# Designing a minibinder for segregation and condensation protein B

An arginine projects from a helix beside a largely hydrophobic patch on our target, segregation and condensation protein B from Gammaproteobacteria. A 63-residue minibinder covers this site, mainly with its second and third helices. All structures and binding effects here are computed, so however reasonable they look, none is a measurement.

Target sequence: MDDPALERIIEAALLAAGTPLNIEQLQAVFGDTPPDRATLEAALDRLATQLTDRGVELKRVAGGWRLQVPERYAPWVARLWEEKPARYSRAVLETLAIIAYRQPVTRAEIEAVRGVPPSTSVMHTLQERGWIRVAGHRDSPGRPAVFATTRDFLDHFNLSSLSELPTLMDSPEQGK

Starting binder: HMTRRERLLARLRRKVEAKGHPDISDLADFFEIIIDLLASGDITEAQASEVIAEAMEMFKEFQ

Predicted starting complex, target first:
């Protein structure tokens, strides 16, 4: 079996990378004796021609080259995201933000920030997703539950700790 | 010309710039952006750290 064509290897690398690749990065794919720049650019030109009338095209961008969906197919492909509208309401997302920033917090304390109490549905959604948990109870009348974020929350948002969250101006003292 | 990632982050930046500081709503927008980009496949989990770092640097500009 003959070695694969140069443009096949480049195509596979661009697909796997998911980001633009420049000549130096493409050269690194080939190990010890990479093709020179002129050879790679010729292969990229062949790849671009071979992709004519396909559902993918080769695009030159500032960071190098990438594969992308031709504009004429965007109306169909865009529906992938239309079928995934914001899966969470603003109430859910803002409640999550309050818990992340001010934990441990009660539902009443969340209400104080938002102006409306978080519904049972909002709290259930966050608990079912695994982003918040009951972290204890306030030592006050009614012994209300306090909520905190979980390790799954940190992992999902690629945070190593809560300290990576920004300082917010929802505190009156920080606004003055 | 801009990617969906770049458009969403640029929109977030404009909202924070208009206020001069980030607030709870902007953090909620940030969560939404990450959730949407990962669900759509616009970024991988490995790329998520870069998006988050970019957003955090933007927030710090307005501290």
């Amino acid at each position: 079996m003959d070695d694969p064509a140069l443009e096949r290897i480049i195509e596979a690398a661009l697909l796997a990378a998911g980001t633009p690749l420049n000549i130096e990065q493409l050269q690194a794919v080939f190990g010890d004796t990479p093709p020179d720049r002129a050879t790679l650019e010729a292969a990229l030109d062949r790849l671009a021609t071979q992709l004519t009338d396909r559902g993918v095209e080769l695009k030159r961008v500032a960071g190098g080259w990438r594969l992308q969906v031709p504009e004429r197919y965007a109306p169909w492909v865009a529906r992938l995201w239309e079928e995934k509208p914001a899966r969470y309401s603003r109430a859910v997302l803002e409640t999550l933000a309050i818990i992340a920033y001010r934990q441990p917090v009660t539902r009443a304390e969340i209400e104080a920030v938002r102006g409306v109490p978080p519904s049972t549905s909002v709290m259930h959604t966050l608990q079912e997703r695994g982003w918040i948990r009951v972290a204890g109870h306030r030592d006050s009348p009614g012994r209300p539950a306090v909520f905190a974020t979980t390790r799954d929350f940190l992992d999902h948002f690629n945070l190593s700790s809560l300290s990576e969250l920004p300082t917010l101006m929802d505190s009156p003292e920080q606004g003055k | 010309h801009m990617t969906r990632r770049e458009r969403l982050l640029a929109r977030l930046r404009r909202k924070v710039e208009a206020k001069g500081h980030p607030d709870i709503s902007d953090l909620a927008d940030f969560f939404e952006i990450i959730i949407d980009l990962l669900a759509s496949g616009d970024i991988t989990e490995a790329q998520a750290s870069e998006v988050i770092a970019e957003a955090m640097e933007m927030f710090k500009e307005f501290q």

Each mutant is made from the baseline, the best design so far, and compared with it.

## D36Y

Replacing the binder's Asp36 with tyrosine leaves predicted binding about the same. This helix 2 aspartate has no steady partner, whereas the tyrosine rests against target Pro85. Meanwhile, binder Leu27 loses target Leu168, which may offset the gain. Asp36 stays.

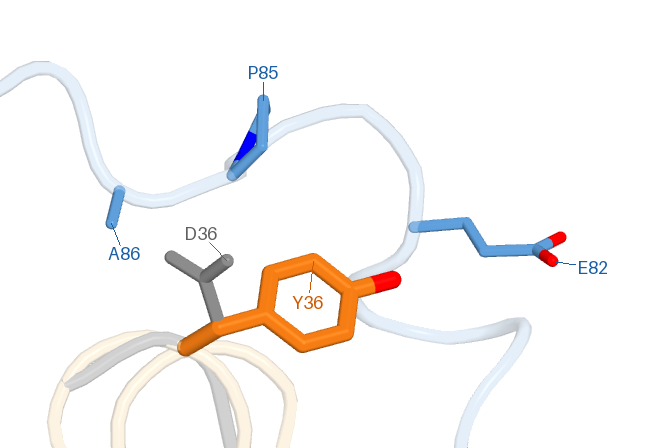
D36Y, with the old side chain in gray, the new one in orange, and target Glu82, Pro85 and Ala86 in blue. Dashes in these pictures mark polar contacts in a single prediction; a bond that most other predictions lack is treated as absent in the text.

## E45Q/M56K

Together, E45Q and M56K are predicted to strengthen binding greatly. Both lie in helix 3. Binder Glu45 has no lasting contact, but glutamine hydrogen-bonds to the backbone of target Asp155 and His156. Its amide can donate hydrogen bonds, and it removes a negative charge near that aspartate. Lys56 keeps the methionine's contact with target Pro166, adds Leu165 and hydrogen-bonds to the backbone of Ser163, using both its hydrocarbon stem and its amino tip.

Elsewhere, binder Phe30, Phe31 and Leu38 gain packing, while His21 and Pro22 lose their links to target Met169, and binder Ile24 loses target Ala97. Neither mutation can be credited alone, and both enter the baseline.

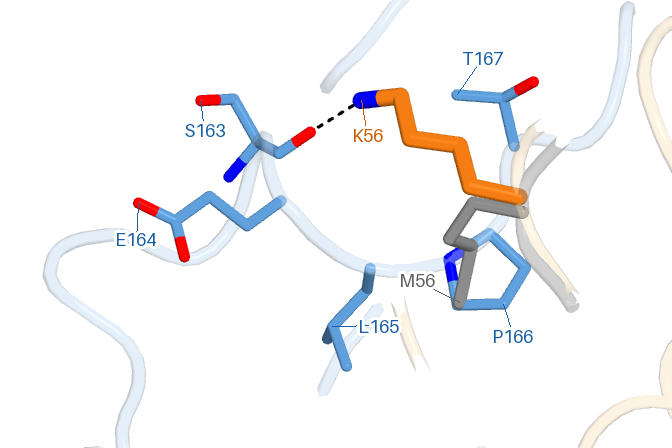
M56K beside target Ser163, Leu165 and Pro166.

## A46T

A46T is level with the baseline by the score. In helix 3, Ala46 only grazes target Gln68 and Asn158. Threonine hydrogen-bonds to the backbone of target Val69 and lies against Val69, Pro70 and Glu71, while its own backbone bonds to Asn158. Target Phe157 trades binder Phe31 for Leu38. The richer contacts bring no clear benefit, so Ala46 remains.

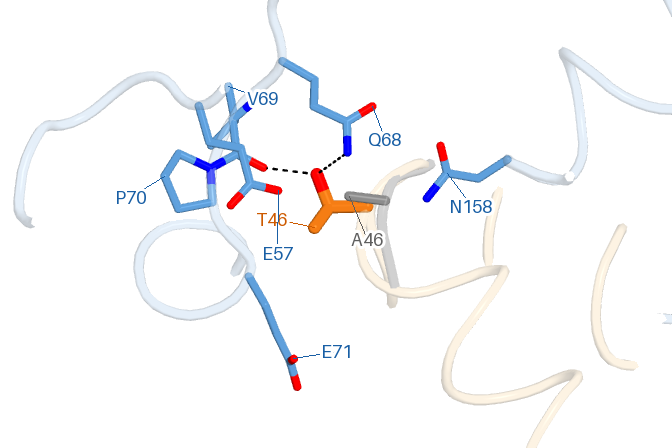
A46T with target Val69, Pro70, Glu71 and Asn158.

## E32M

The E32M mutant is inferior by the score. From helix 2, Glu32 forms a salt bridge with target Arg90 and leans on Leu93. Methionine preserves the nonpolar contact but cannot pair with the arginine, and binder Lys15 now brings a like charge close to it. The lost charge pairing probably explains the result, and the glutamate is kept.

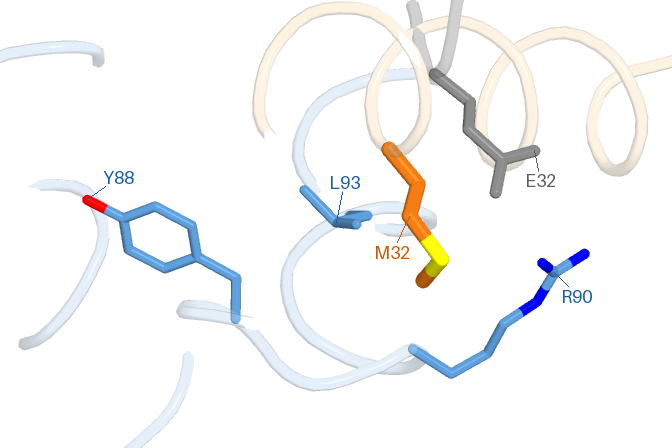
E32M near target Tyr88, Arg90 and Leu93.

## I24L

Predicted binding hardly changes with I24L. At the start of helix 2, isoleucine touches target Ile98 and Leu168, while leucine touches Ala97 and Ile98. This looks like an even exchange between similar hydrophobic side chains, and the baseline is unchanged.

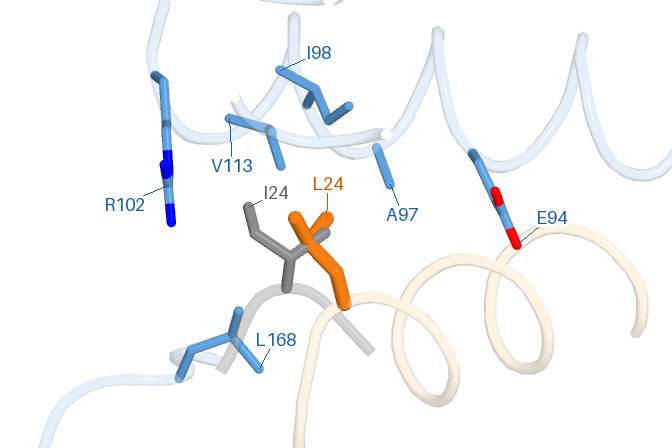
I24L among target Ala97, Ile98 and Leu168.

## A28I

A28I is predicted to weaken binding. The methyl group of Ala28, in helix 2, sits against target Leu93 and Glu94, and isoleucine retains only Glu94. Nearby, binder Ile24 loses target Ile98 and Leu168, and the backbone of binder Ser25 loses its hydrogen bond to target Arg90. The extra bulk may lever this end of the helix away. Alanine is retained.

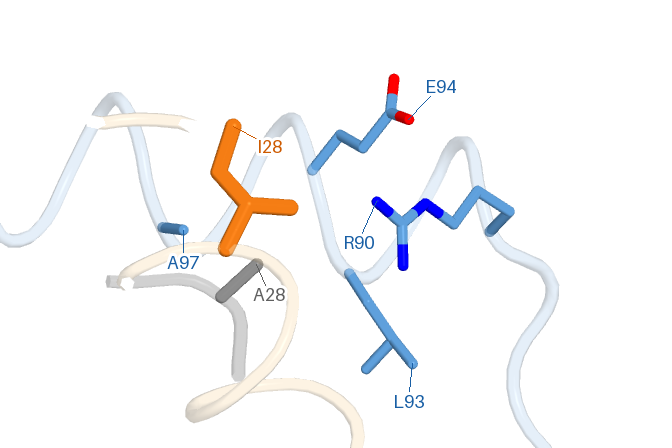
A28I facing target Arg90, Leu93, Glu94 and Ala97.

## S49W

With S49W, the design is inferior by the score. Serine and tryptophan both meet target Asn158 from helix 3, so the large ring finds no new partner. Binder Ile24 and Lys56 gain some packing, but Phe59 loses target Leu168, and binder Lys15 approaches the like-charged target Arg90. Accommodating the ring may shift the binder unfavorably. Ser49 stays.

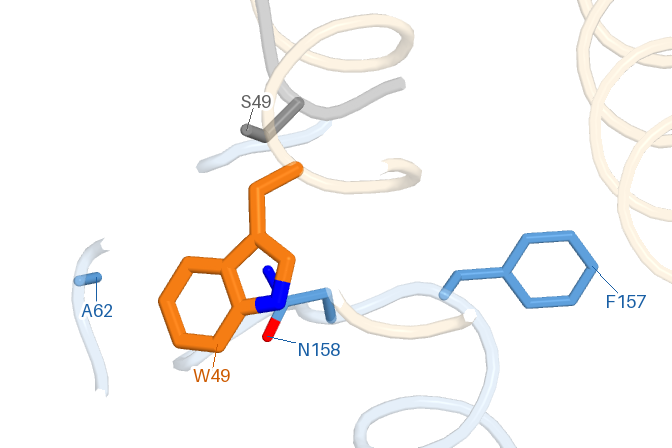
S49W with target Ala62, Phe157 and Asn158.

## A28W

A28W is predicted to weaken binding sharply. Unlike alanine, tryptophan reaches target Ile98, but it gives up Leu93 while keeping Glu94. Binder Ile24 loses target Ile98, and the backbone bond from binder Ser25 to target Arg90 again disappears. Added packing by binder Ile35 and Leu38 does not compensate. The helices seem to approach too closely here for a large side chain, and the mutation is dropped.

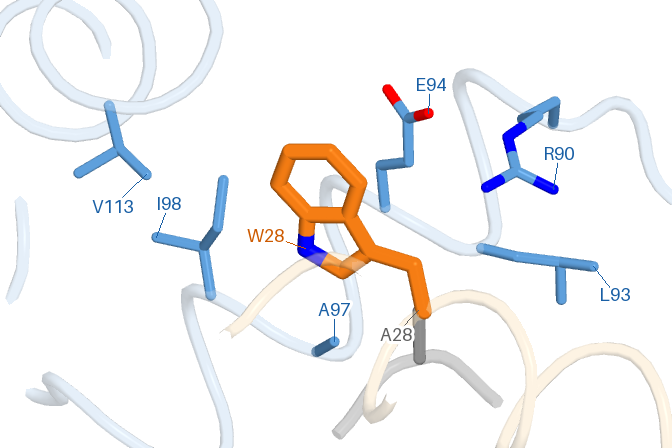
A28W with target Arg90, Leu93, Glu94 and Ile98.

## A55V

The A55V mutant is superior by the score. Ala55, in helix 3, scarcely reaches target Pro166, whereas valine settles against its ring. Binder Phe30 also picks up target Leu165. A modest increase in size plausibly fills spare room along this target loop. Val55 joins the baseline.

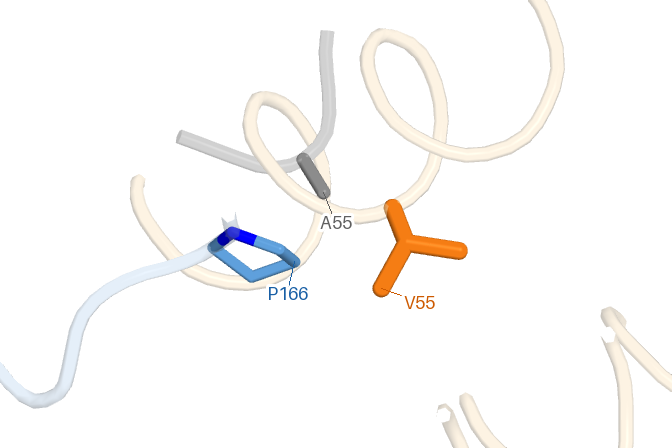
A55V next to target Pro166.

## I34L

I34L makes no appreciable difference to predicted binding. Either isomer contacts target Phe157 from helix 2, although binder Ile52 loses that ring in the mutant. The position appears to tolerate a different branching pattern at the same size. Ile34 remains.

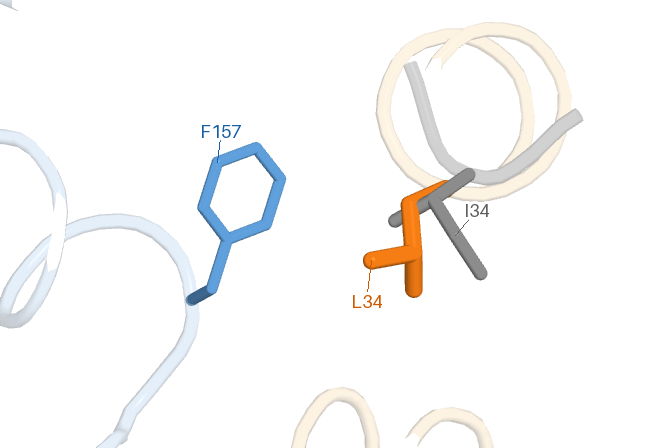
I34L beside target Phe157.

## I34S

Serine at the same position, I34S, is predicted to weaken binding. It still touches target Phe157, but binder Ile52 loses target Leu165. A small polar side chain probably covers the aromatic ring less well than isoleucine or leucine does, even though the contact persists. The baseline stands.

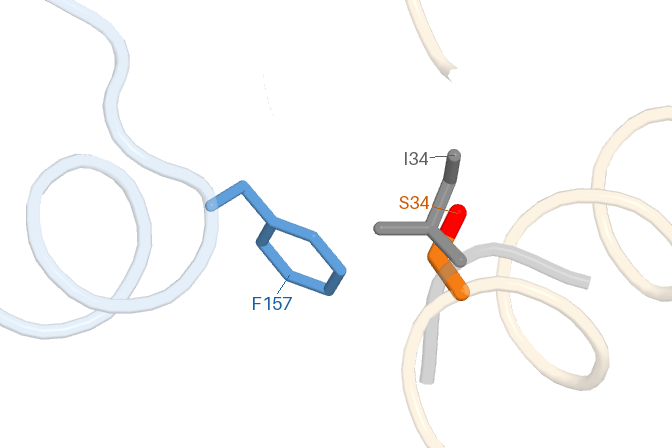
I34S beside target Phe157.

## L27V/I34W

By the score, the helix 2 double mutant L27V/I34W is inferior. Val27 keeps the leucine's contacts with target Tyr101 and Leu168 and adds Ala97. Trp34 extends beyond target Phe157 to His156 and Asn158, and hydrogen-bonds to the His156 backbone.

Those new partners come with losses: binder Leu38 leaves target His156, binder Ser49 leaves target Asn158, and binder Phe30 leaves target Leu165. The tryptophan may be displacing its neighbors, but the effects of the two mutations cannot be separated. Neither is kept.

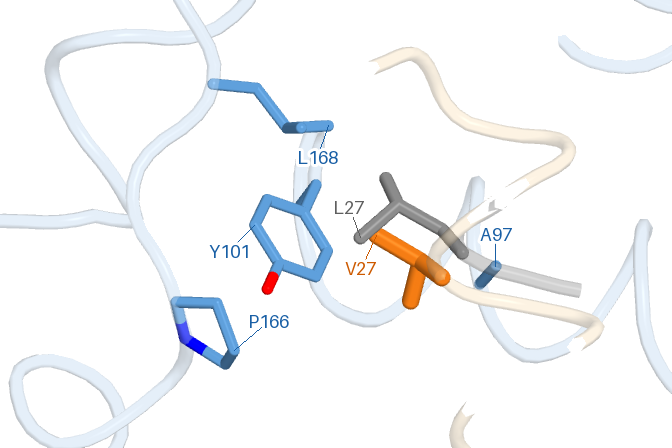
L27V among target Ala97, Tyr101, Pro166 and Leu168.

## E32I

E32I is far inferior by the score. Like methionine, isoleucine maintains contact with target Leu93 and forfeits the salt bridge to Arg90. Target Leu93 also exchanges binder Ala28 for Ile35. Both replacements point to a need for the negative charge, and the larger penalty here may reflect a poor fit for a side chain that branches close to the helix backbone. Glu32 stays.

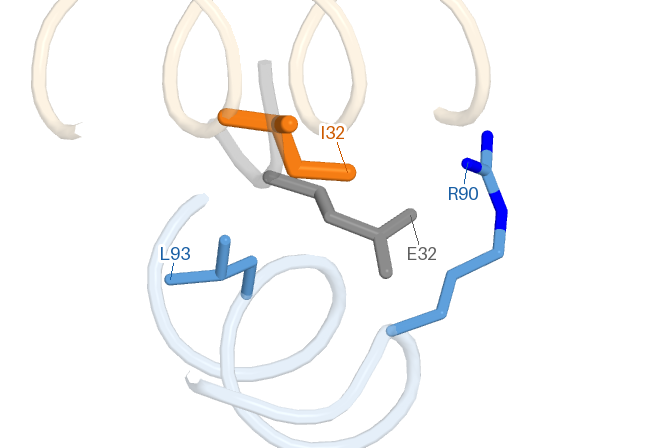
E32I with target Arg90 and Leu93.

## F30L

F30L is predicted to strengthen binding. In helix 2, phenylalanine contacts target Leu165 and Pro166, while leucine keeps only Pro166. Binder Leu27 now reaches that proline too, and binder Gln45 gains a hydrogen bond to the backbone of target Asp155. Against this, binder Ser25 loses a hydrogen bond to target Arg90, and binder Val55 loses the proline. The smaller side chain may let the binder seat better, though the contacts give no clear explanation. Leu30 is carried forward.

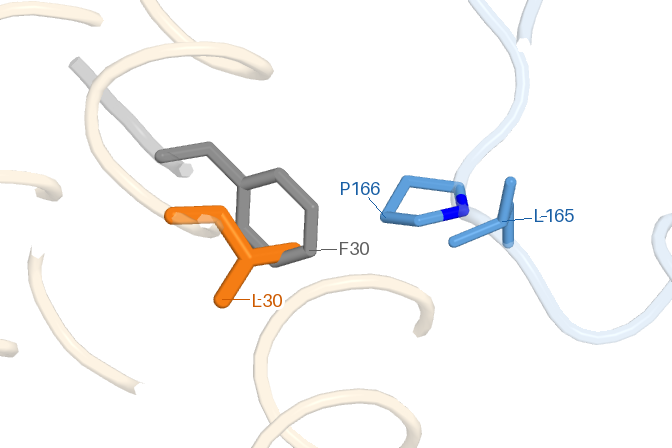
F30L alongside target Leu165 and Pro166.

## A28L/F62Y

Combining A28L with F62Y gives a mutant that is inferior by the score. Leu28 keeps the alanine's contacts with target Leu93 and Glu94 and adds Arg90. At the end of helix 3, Phe62 brushes target Met169, whereas tyrosine has no stable partner. The backbone of binder Ala46 also loses a hydrogen bond to target Asn158. Crowding at position 28 would fit the earlier mutants, but F62Y may contribute. Both are set aside.

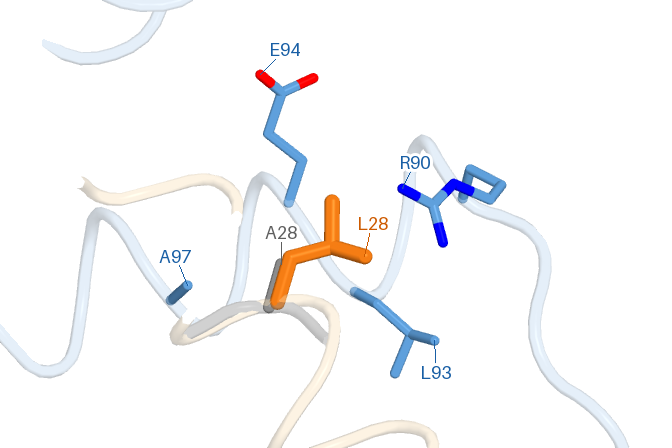
A28L facing target Arg90, Leu93, Glu94 and Ala97.

## P22G

P22G leaves the design about equal by the score. In the loop before helix 2, proline rests on target Leu168, while glycine only skims Leu168 and Met169. Binder Ser25 regains its hydrogen bond to target Arg90, and binder Val55 returns to target Pro166, perhaps balancing the loss. Pro22 is retained.

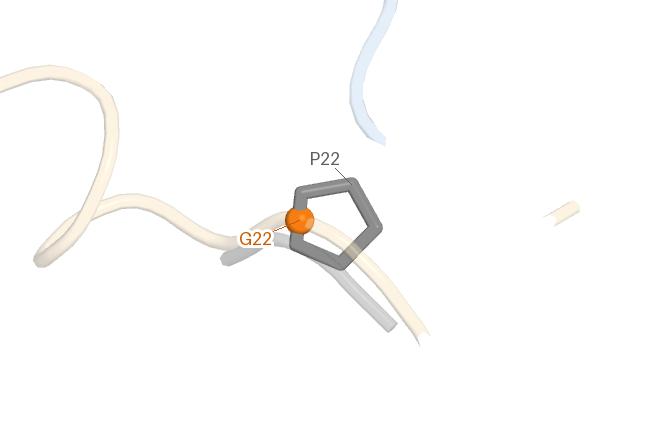
P22G, with no target residue near enough to be drawn.

## The resulting design

The best design carries F30L/E45Q/A55V/M56K and is predicted to bind far more strongly than the start, with a confidently modelled interface.

Final binder: HMTRRERLLARLRRKVEAKGHPDISDLADLFEIIIDLLASGDITQAQASEVIAEVKEMFKEFQ

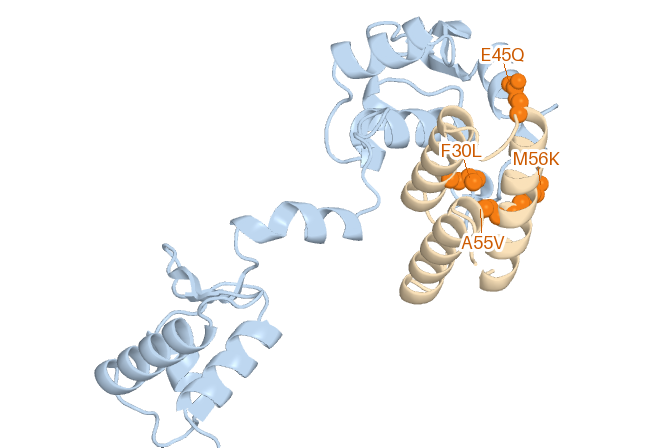
The whole final complex, with the target in pale blue, the binder in pale orange and the side chains that differ from the start as orange spheres.

## What this target wants from a binder

The predictions favor a hydrophobic face on helix 2 with an acidic edge. Binder Ile24, Leu27 and Phe31 cover the target helix around Ala97, while binder Phe31, Ile34 and Ile35, joined by Ile52 from helix 3, surround target Phe157. Binder Asp29 and Glu32 pair with target Arg90. Of the residues tried, alanine suits binder position 28, leucine suits 30, and either isoleucine or leucine suits 24 and 34.

On helix 3, the predictions favor Gln45 and Lys56, assessed only as a pair, which offer hydrogen bonds to the target backbone. They also prefer valine to alanine at binder position 55, near target Pro166.

They argue against replacing the binder's Glu32 with a hydrophobic residue, enlarging Ala28, or placing serine at 34 or tryptophan at 49. Extra contacts from a larger side chain are worth judging against what its neighbors lose.